# Shaping an antibody interface around an exposed lysine

A lysine on a protruding loop, the residue that carries lipoic acid in this protein family, marks the site studied here on the probable glycine cleavage system H protein of Natronomonas pharaonis. The binder is an antibody Fv. All structures and outcomes are computed predictions, not measurements.

Target sequence: MSFDVPADRRYLESHEWAQPDDDVVRVGITDFAQDELGDIVFVELPSVGDRIEHEAEFGVIESIKAVSDLYAPVSGEVVAVNDDLEDAPELVNDDPFGDGWLLEVEADGDDYESLLTADEYEAQIA

Starting Fv: VH: QVELVQSGAEVKKPGESLKISCKGSGYTFKYFWVGWVRQAPGKGLEWMGIINVLFGTTRYSPSFQGQVTISADKSISTAYLQWSSLKASDTAMYYCARAYSWLVPNSLDYWGQGTLVTVSS VL: DIALTQPASVSGSPGQSITISCTGTSSDVRGTFVVSWYQQHPGKAPKLMIYENSKRPSGVSNRFSGSKSGNTASLTISGLQAEDEADYYCSSLIHSTRSLVFGGGTKLTVL

The two are predicted to dock like this:
């Protein structure tokens, strides 16, 4: 009953992760979150060019049993969305930290430093 | 150990405002949604709405949208249900309840004792 | 959108098994019909008996079981006892509005 919690990224208390990569921050949900939701059937994401705001809703994730909000770990302009999720939303279950990523943003604040470290997040879900 | 304790019974007149409370203990309050359920005398259960305590996001039943306000103060582990102007038809028992899971707020696993609200002229 | 239909009442004798049905009128293409069951004794708060169609919370007797076939969920109570006399409600998520709905409730009488 342990969940993978990579140390190369930080976490929002609502179970989204943020991973910096050069000029952008990649966003997804955790292994814990995909396990709690069950089989993912649909993800509603903003469009490239839209803005998301730290701790505000940016999208919706639907499983066979639930409809949950997605909250932004960092503020910024959306520069990419994972188009594979239209046909293969189960990537979020299968590889939540890799191919199951949701979107990438150009972050325009210092929100990343306020996020939980992997150790802090792991303590939250213990 | 998980416990939800609601504020006491209220006797009010039509047109008056009211705010009732639901205080949680025995768990990390801000990590669970809190729902509100109405039960008119002799009637069944009605889901009114639910609040994401962490960020304050609310979902309302279409029947109650615009009729009540659901809010929470995570610093004191308390959720609220509020009317700006009560009607006689608001006479009912009101329950708060915790959702089973943050990510799946479909099931209400712990319930408060209820707050009876009586609105009569 | 989605309405949950329950019989108004059911009855049984001690030791018997009884089943309470909960029928939904529709479900979203992406989601399945997922039901919770609650027991309510007079003057008391409801108690969660079954979630996710068939799972029992800790402390709920295995005499209570849940199942689903299509858009009909069933709560089965085996070895019926006098204290099982109560109102029973099903509930389900409405995916399109992201809200919950309760069925009208079923009064169980133990004769």
């Amino acid at each position: 009953m342990s969940f993978d919690v990579p140390a190369d990224r930080r976490y929002l208390e609502s179970h989204e992760w943020a991973q910096p990569d050069d000029d952008v921050v990649r966003v997804g949900i955790t292994d814990f979150a995909q396990d709690e939701l069950g089989d993912i059937v649909f993800v509603e994401l903003p469009s490239v060019g839209d803005r998301i705001e730290h701790e505000a809703e940016f999208g919706v994730i639907e499983s066979i049993k639930a409809v949950s909000d997605l909250y932004a770990p960092v503020s910024g302009e959306v520069v990419a969305v994972n188009d594979d999720l239209e046909d293969a939303p189960e990537l979020v279950n299968d590889d939540p930290f890799g191919d199951g990523w949701l979107l990438e943003v150009e972050a325009d604040g210092d929100d990343y430093e306020s996020l939980l470290t992997a150790d802090e997040y792991e303590a939250q879900i213990a | 150990q998980v416990e939800l304790v609601q504020s006491g019974a209220e006797v009010k007149k039509p047109g008056e405002s009211l705010k009732i409370s639901c205080k949680g203990s025995g768990y990390t309050f801000k990590y669970f949604w809190v729902g509100w359920v109405r039960q008119a005398p002799g009637k069944g259960l009605e889901w009114m709405g639910i609040i994401n305590v962490l960020f304050g996001t609310t979902r309302y039943s279409p029947s109650f949208q615009g009729q009540v306000t659901i809010s929470a103060d995570k610093s004191i582990s308390t959720a609220y249900l509020q009317w700006s102007s009560l009607k006689a038809s608001d006479t009912a028992m009101y329950y708060c309840a915790r959702a089973y899971s943050w990510l799946v707020p479909n099931s209400l696993d712990y319930w408060g004792q209820g707050t009876l609200v009586t609105v009569s002229s | 959108d989605i309405a949950l239909t329950q019989p108004a009442s059911v009855s049984g004798s001690p030791g018997q098994s009884i089943t309470i049905s909960c029928t939904g009128t529709s479900s979203d293409v992406r989601g399945t019909f997922v039901v919770s069951w609650y027991q309510q004794h007079p003057g008391k708060a409801p108690k969660l008996m079954i979630y996710e169609n068939s799972k029992r919370p800790s402390g709920v007797s295995n005499r209570f079981s849940g199942s689903k076939s299509g858009n009909t969920a069933s709560l089965t109570i085996s070895g019926l006892q006098a204290e099982d006399e109560a109102d029973y409600y099903c509930s389900s998520l409405i995916h399109s509005t992201r809200s919950l709905v309760f069925g009208g409730g079923t009064k169980l009488t133990v004769l």

Numbering is sequential along each chain. Antibody residues are labelled heavy or light, and their contact partners belong to the target. Initially, the light chain surrounds target Lys65, heavy CDR3 lies against His15, Glu36 and Leu37, and heavy CDR2 covers Ser14 and Tyr71. Each mutant is made from and compared with the current lead, beginning with this Fv.

## 1. Light His95 to Met

With light His95 changed to Met, the modelled interface improves, and this mutant becomes the current lead. Histidine rests against Val67 alone, whereas methionine also reaches Glu62, Lys65 and Ala66. Its flexible chain probably follows this surface more closely.

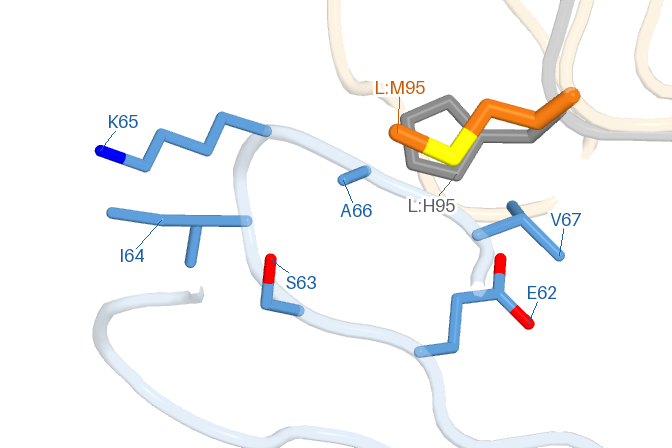
Light His95 (gray) to Met (orange), with target residues Glu62 through Val67 in blue. Dashes in these pictures mark polar contacts in a single prediction; a bond that most other predictions lack is treated as absent in the text.

## 2. Heavy Lys30 to Arg, heavy Asn106 to Pro, light Lys55 to Leu

Together these substitutions decrease predicted affinity. Arginine preserves the salt bridge to Glu13, and leucine removes a positive charge near Lys65. Proline, however, loses asparagine's hydrogen bond to the Lys65 backbone, a plausible cost that this combination cannot isolate.

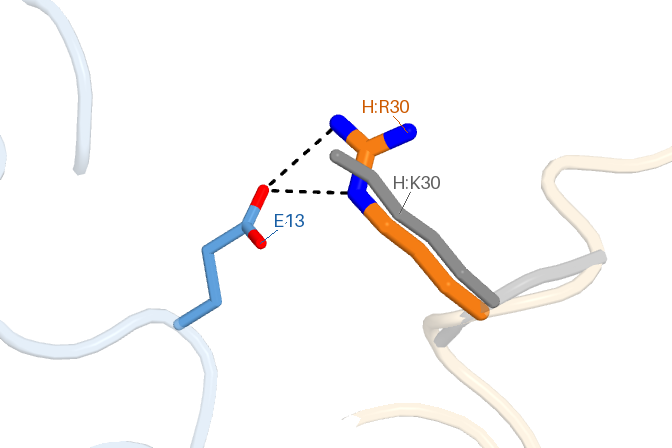
Heavy Lys30 to Arg beside target Glu13.

## 3. Heavy Leu103 to Val

Shortening heavy Leu103 to Val is predicted to be harmless, but the current lead stays. Valine keeps His15, Ala33, Glu36 and Leu37, loses Phe32, and adds a hydrogen bond from its backbone to Ser68. A smaller nonpolar group apparently suffices.

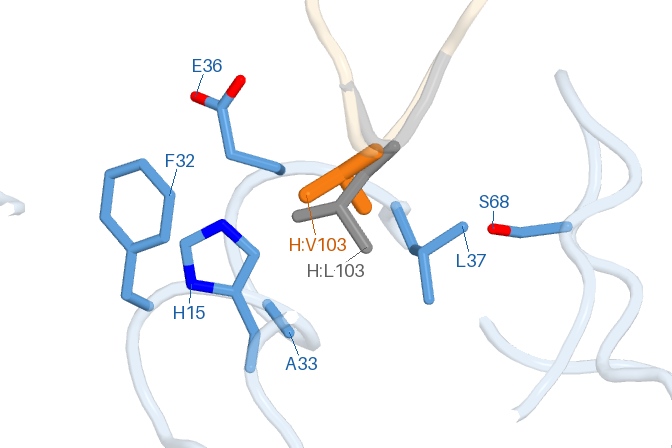
Heavy Leu103 to Val among target His15, Phe32, Glu36, Leu37 and Ser68.

## 4. Light Leu93 to Asp

Predicted affinity hardly moves when light Leu93 becomes Asp, and the substitution is not kept. Leucine sits against Ala66, while aspartate only grazes Lys65 and Ala66, suggesting that this packing contributes little.

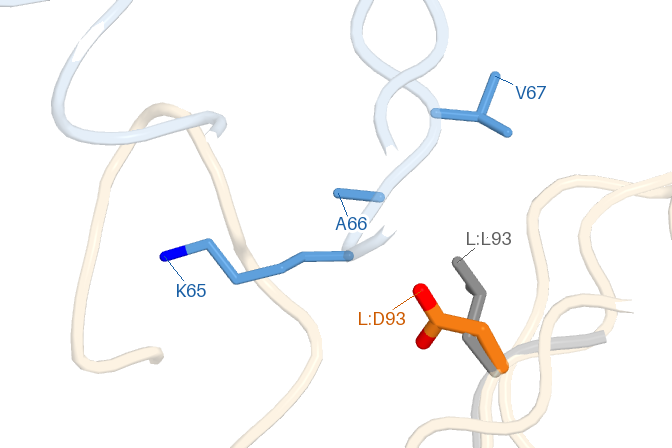
Light Leu93 to Asp near target Lys65, Ala66 and Val67.

## 5. Heavy Leu103 to Ile

Heavy Leu103 to Ile is predicted to be harmful. Isoleucine retains all of leucine's partners and gains the backbone bond to Ser68, although neighbouring heavy Val104 loses Leu37. The contacts offer no clear explanation, and beta branching alone cannot, since valine is tolerated.

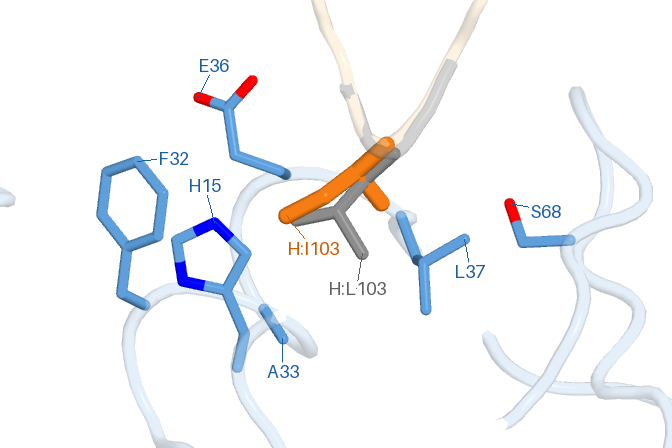
Heavy Leu103 to Ile among target His15, Phe32, Glu36 and Leu37.

## 6. Light Thr32 to Tyr

The modelled interface deteriorates when light Thr32 becomes Tyr. The ring touches Val41 and Ile64, but the hydrogen bond to the Ile64 backbone disappears. Extra packing seems a poor exchange for that bond.

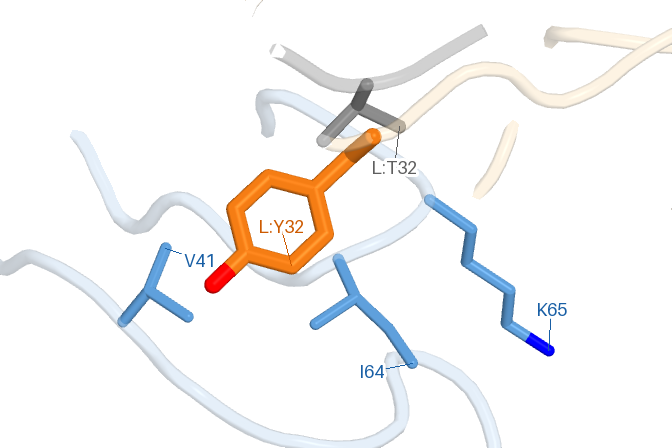
Light Thr32 to Tyr beside target Val41, Ile64 and Lys65.

## 7. Heavy Leu103 to Tyr

Tyrosine in place of heavy Leu103 is predicted to be tolerated, without displacing the current lead. It keeps most of leucine's packing and hydrogen-bonds to the Ser14 backbone, while heavy Ser101 loses its bond to Glu36. Gains and losses may cancel.

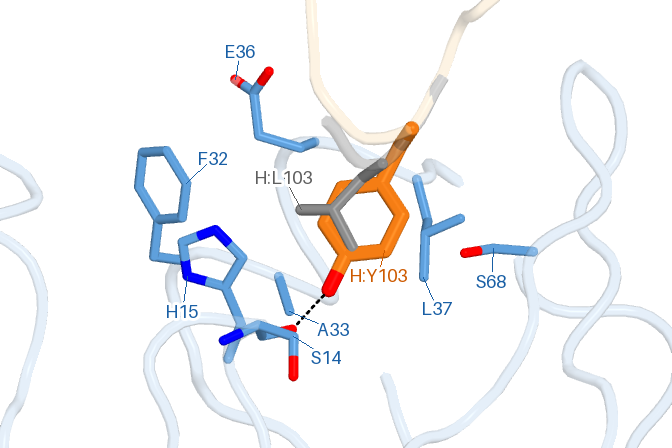
Heavy Leu103 to Tyr among target Ser14, His15, Glu36 and Leu37.

## 8. Heavy Tyr31 to His, Trp102 to Leu and Leu103 to Tyr

This combination is predicted to be damaging. Histidine keeps the hydrogen bond to Glu13, but heavy Leu102 takes over its neighbour's pocket, and heavy Tyr103 moves toward Ala66. Heavy Asn52 and Thr57 also lose their bonds to Tyr71. The rearrangement may matter more than any single substitution.

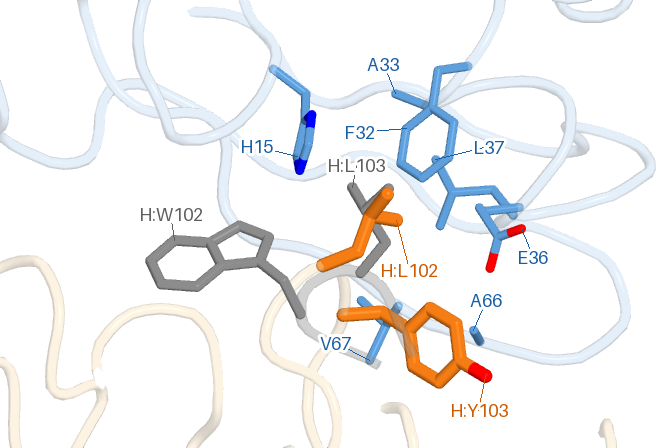
Heavy Leu103 to Tyr and Trp102 to Leu near target His15, Phe32, Leu37 and Ala66.

## 9. Light Thr32 to Asp

Light Thr32 to Asp leaves predicted affinity about level and is not adopted. Aspartate gives up packing against Ile64 but bonds to it backbone to backbone. Set beside the tyrosine mutant, this suggests that a compact residue suits the close approach to this loop.

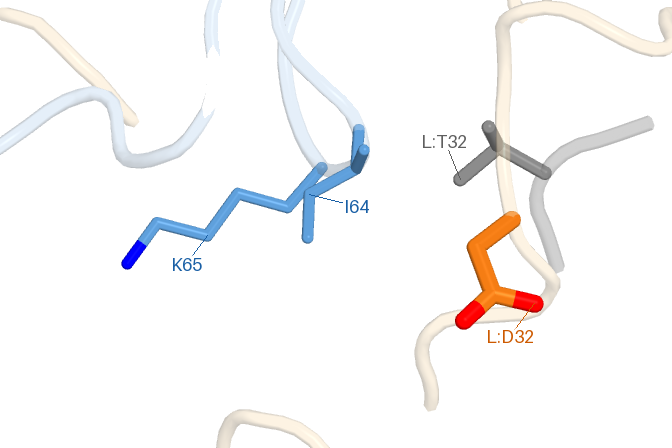
Light Thr32 to Asp beside target Ile64 and Lys65.

## 10. Heavy Phe55 to Tyr, Trp102 to Gln and Leu103 to Val

The modelled interface improves slightly, and all three substitutions enter the current lead. Tyrosine gives up Leu12 but hydrogen-bonds to Ser14. Where tryptophan lay against Ser14, His15 and Tyr71, glutamine hydrogen-bonds to His15 and to the side chain and backbone of Gln124. Valine keeps the pocket occupied. Because valine alone was neutral, the new polar contacts may supply the gain, though their shares are unknown.

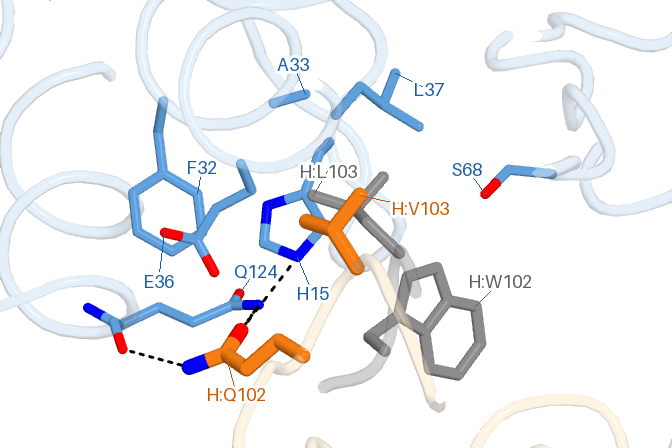
Heavy Leu103 to Val and Trp102 to Gln near target His15, Phe32, Leu37 and Gln124.

## 11. Heavy Tyr55 to Phe, heavy Ser101 to Tyr, light Glu52 to Gln

Predicted affinity decreases sharply with these substitutions. Phenylalanine loses the hydrogen bond to Ser14, the new tyrosine abandons Glu36 for Ser14 and His15, and neutral glutamine cannot maintain the salt bridge to Lys65. The antibody shifts on the target, and heavy Gln102 loses its bond to His15. Lost polar anchors and added bulk could both contribute.

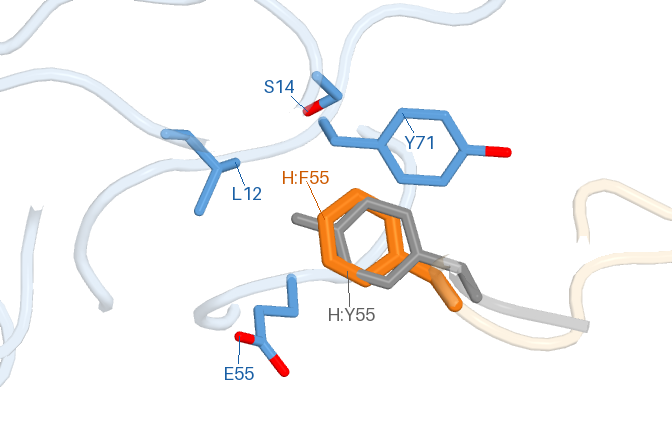
Heavy Tyr55 to Phe among target Leu12, Ser14, Glu55 and Tyr71.

## 12. Heavy Leu54 to Thr, Arg59 to Phe and Gln102 to Asp

This mutant is predicted to be severely damaging. Threonine loses most of leucine's contact with Glu13 and Ser14, phenylalanine forfeits the bond to the Val67 backbone, and aspartate holds His15 but not Gln124. Making the antibody more negative against an acidic surface may compound these losses.

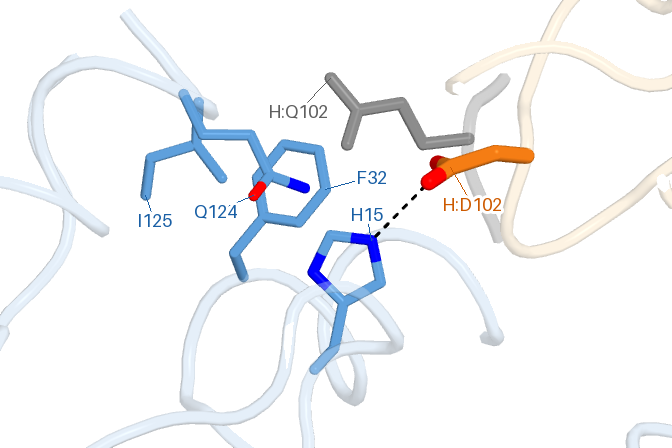
Heavy Gln102 to Asp near target His15, Phe32, Gln124 and Ile125.

## 13. Light Met95 to His

Returning light Met95 to His is predicted to be harmless, though methionine stays in the current lead. Histidine misses Glu62 but now touches Ala66 as well as Val67, and light Arg30 gains Val41 and Phe42. Methionine's earlier advantage therefore seems to depend on the surrounding sequence.

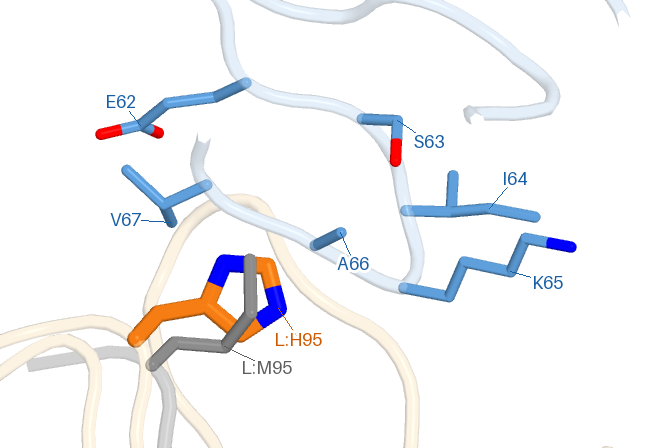
Light Met95 to His along target Glu62 through Val67.

## 14. Light Arg30 to Gly, Thr32 to Tyr and Met95 to His

Here the modelled interface deteriorates slightly. Glycine removes the salt bridge to Glu62, and tyrosine again trades the Ile64 backbone bond for contact with Val41. Histidine forms a hydrogen bond to Glu62, which may soften the loss.

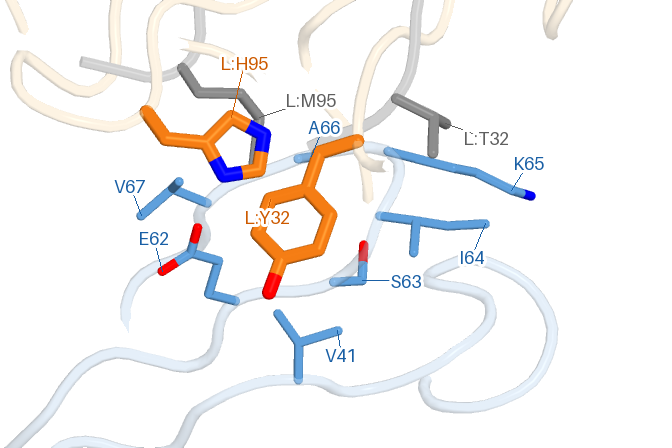
Light Met95 to His and Thr32 to Tyr near target Val41, Glu62, Ile64 and Val67.

## 15. Heavy Val103 to Ser

Replacing heavy Val103 with Ser decreases predicted affinity. Serine hydrogen-bonds to Glu36 but no longer touches His15, Phe32 or Leu37. Polar bonds apparently fail to compensate for leaving a largely nonpolar pocket underfilled.

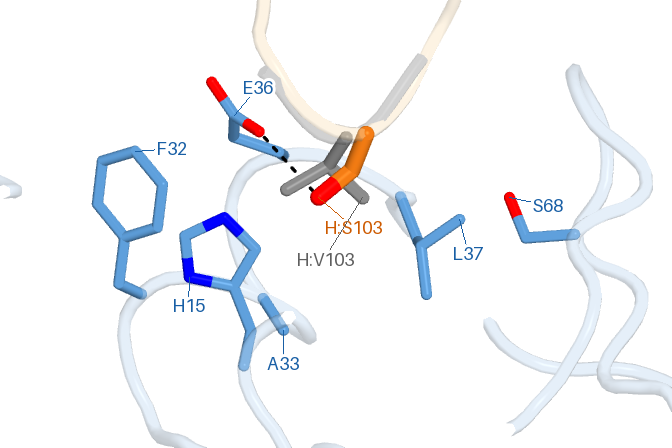
Heavy Val103 to Ser among target His15, Phe32, Glu36 and Leu37.

## 16. Heavy Thr57 to Lys

Heavy Thr57 to Lys is predicted to be slightly helpful and joins the current lead. Threonine's hydrogen bond to Tyr71 gives way to salt bridges with Glu57 and Asp69, while heavy Val103 loses its backbone bond to Ser68. A long, positive side chain probably suits this acidic patch.

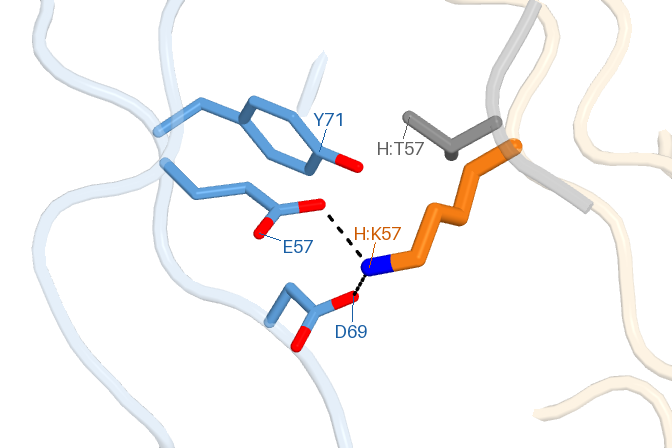
Heavy Thr57 to Lys beside target Glu57, Asp69 and Tyr71.

## 17. Light Leu93 to Tyr

Light Leu93 to Tyr is predicted to be tolerated but is not retained. Leucine now only skims the target, whereas tyrosine rests on Ala66 and bonds to the Val67 backbone. Light Met95 loses Glu62, perhaps offsetting the gain.

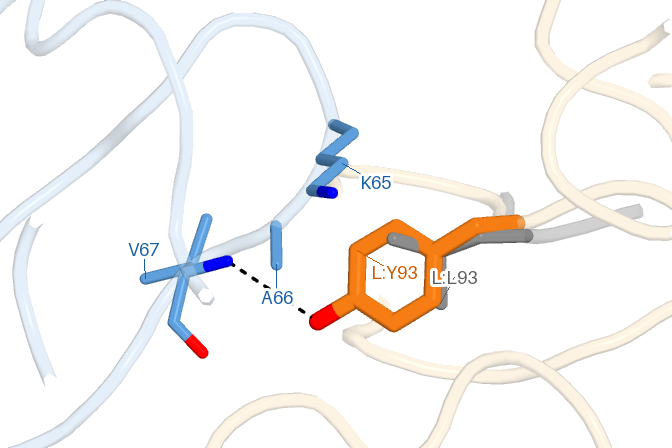
Light Leu93 to Tyr near target Lys65, Ala66 and Val67.

## What the target asks of a binder

The best design is mutant 16, whose modelled interface is confidently predicted and far better than that of the starting Fv. It carries light His95 to Met together with heavy Phe55 to Tyr, Thr57 to Lys, Trp102 to Gln and Leu103 to Val.

Final Fv: VH: QVELVQSGAEVKKPGESLKISCKGSGYTFKYFWVGWVRQAPGKGLEWMGIINVLYGKTRYSPSFQGQVTISADKSISTAYLQWSSLKASDTAMYYCARAYSQVVPNSLDYWGQGTLVTVSS VL: DIALTQPASVSGSPGQSITISCTGTSSDVRGTFVVSWYQQHPGKAPKLMIYENSKRPSGVSNRFSGSKSGNTASLTISGLQAEDEADYYCSSLIMSTRSLVFGGGTKLTVL

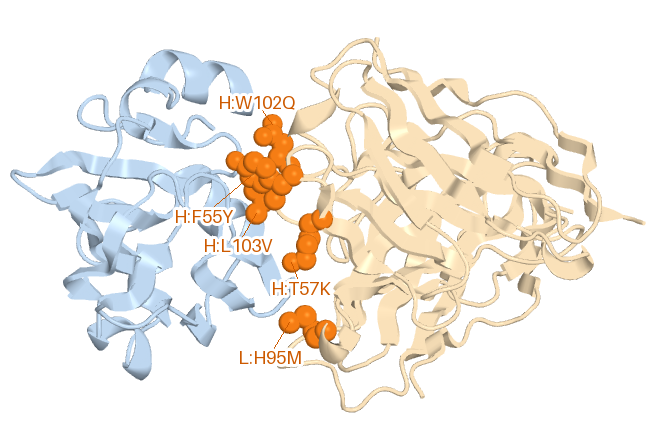
The final complex, with the target pale blue, the antibody pale orange and the substituted side chains as orange spheres.

The predictions favor a nonpolar or aromatic side chain at heavy 103, against target His15, Phe32 and Leu37. Leucine, valine and tyrosine serve about equally, while serine and, less explicably, isoleucine fare worse. Around this pocket they favor hydrogen bonding from heavy Ser101 to Glu36 and from heavy Gln102 to His15 and Gln124, with heavy Leu54 and Tyr55 covering Ser14, although these positions are tested only in combinations.

At the rim, the favored design matches charges. Heavy Lys57 meets Glu57 and Asp69, heavy Lys30 meets Glu13, light Arg30 meets Glu62, and light Arg98 meets Asp69, with only the first tested alone. Target Lys65 takes an acidic partner, light Glu52, and its backbone bonds to heavy Asn106. Nearby, the predictions favor a compact residue at light 32 and, depending on context, methionine at light 95, while light 93 is permissive. They argue against a bulky ring at light 32, an underfilled central pocket, and combinations that strip away salt bridges or hydrogen bonds to the target's backbone.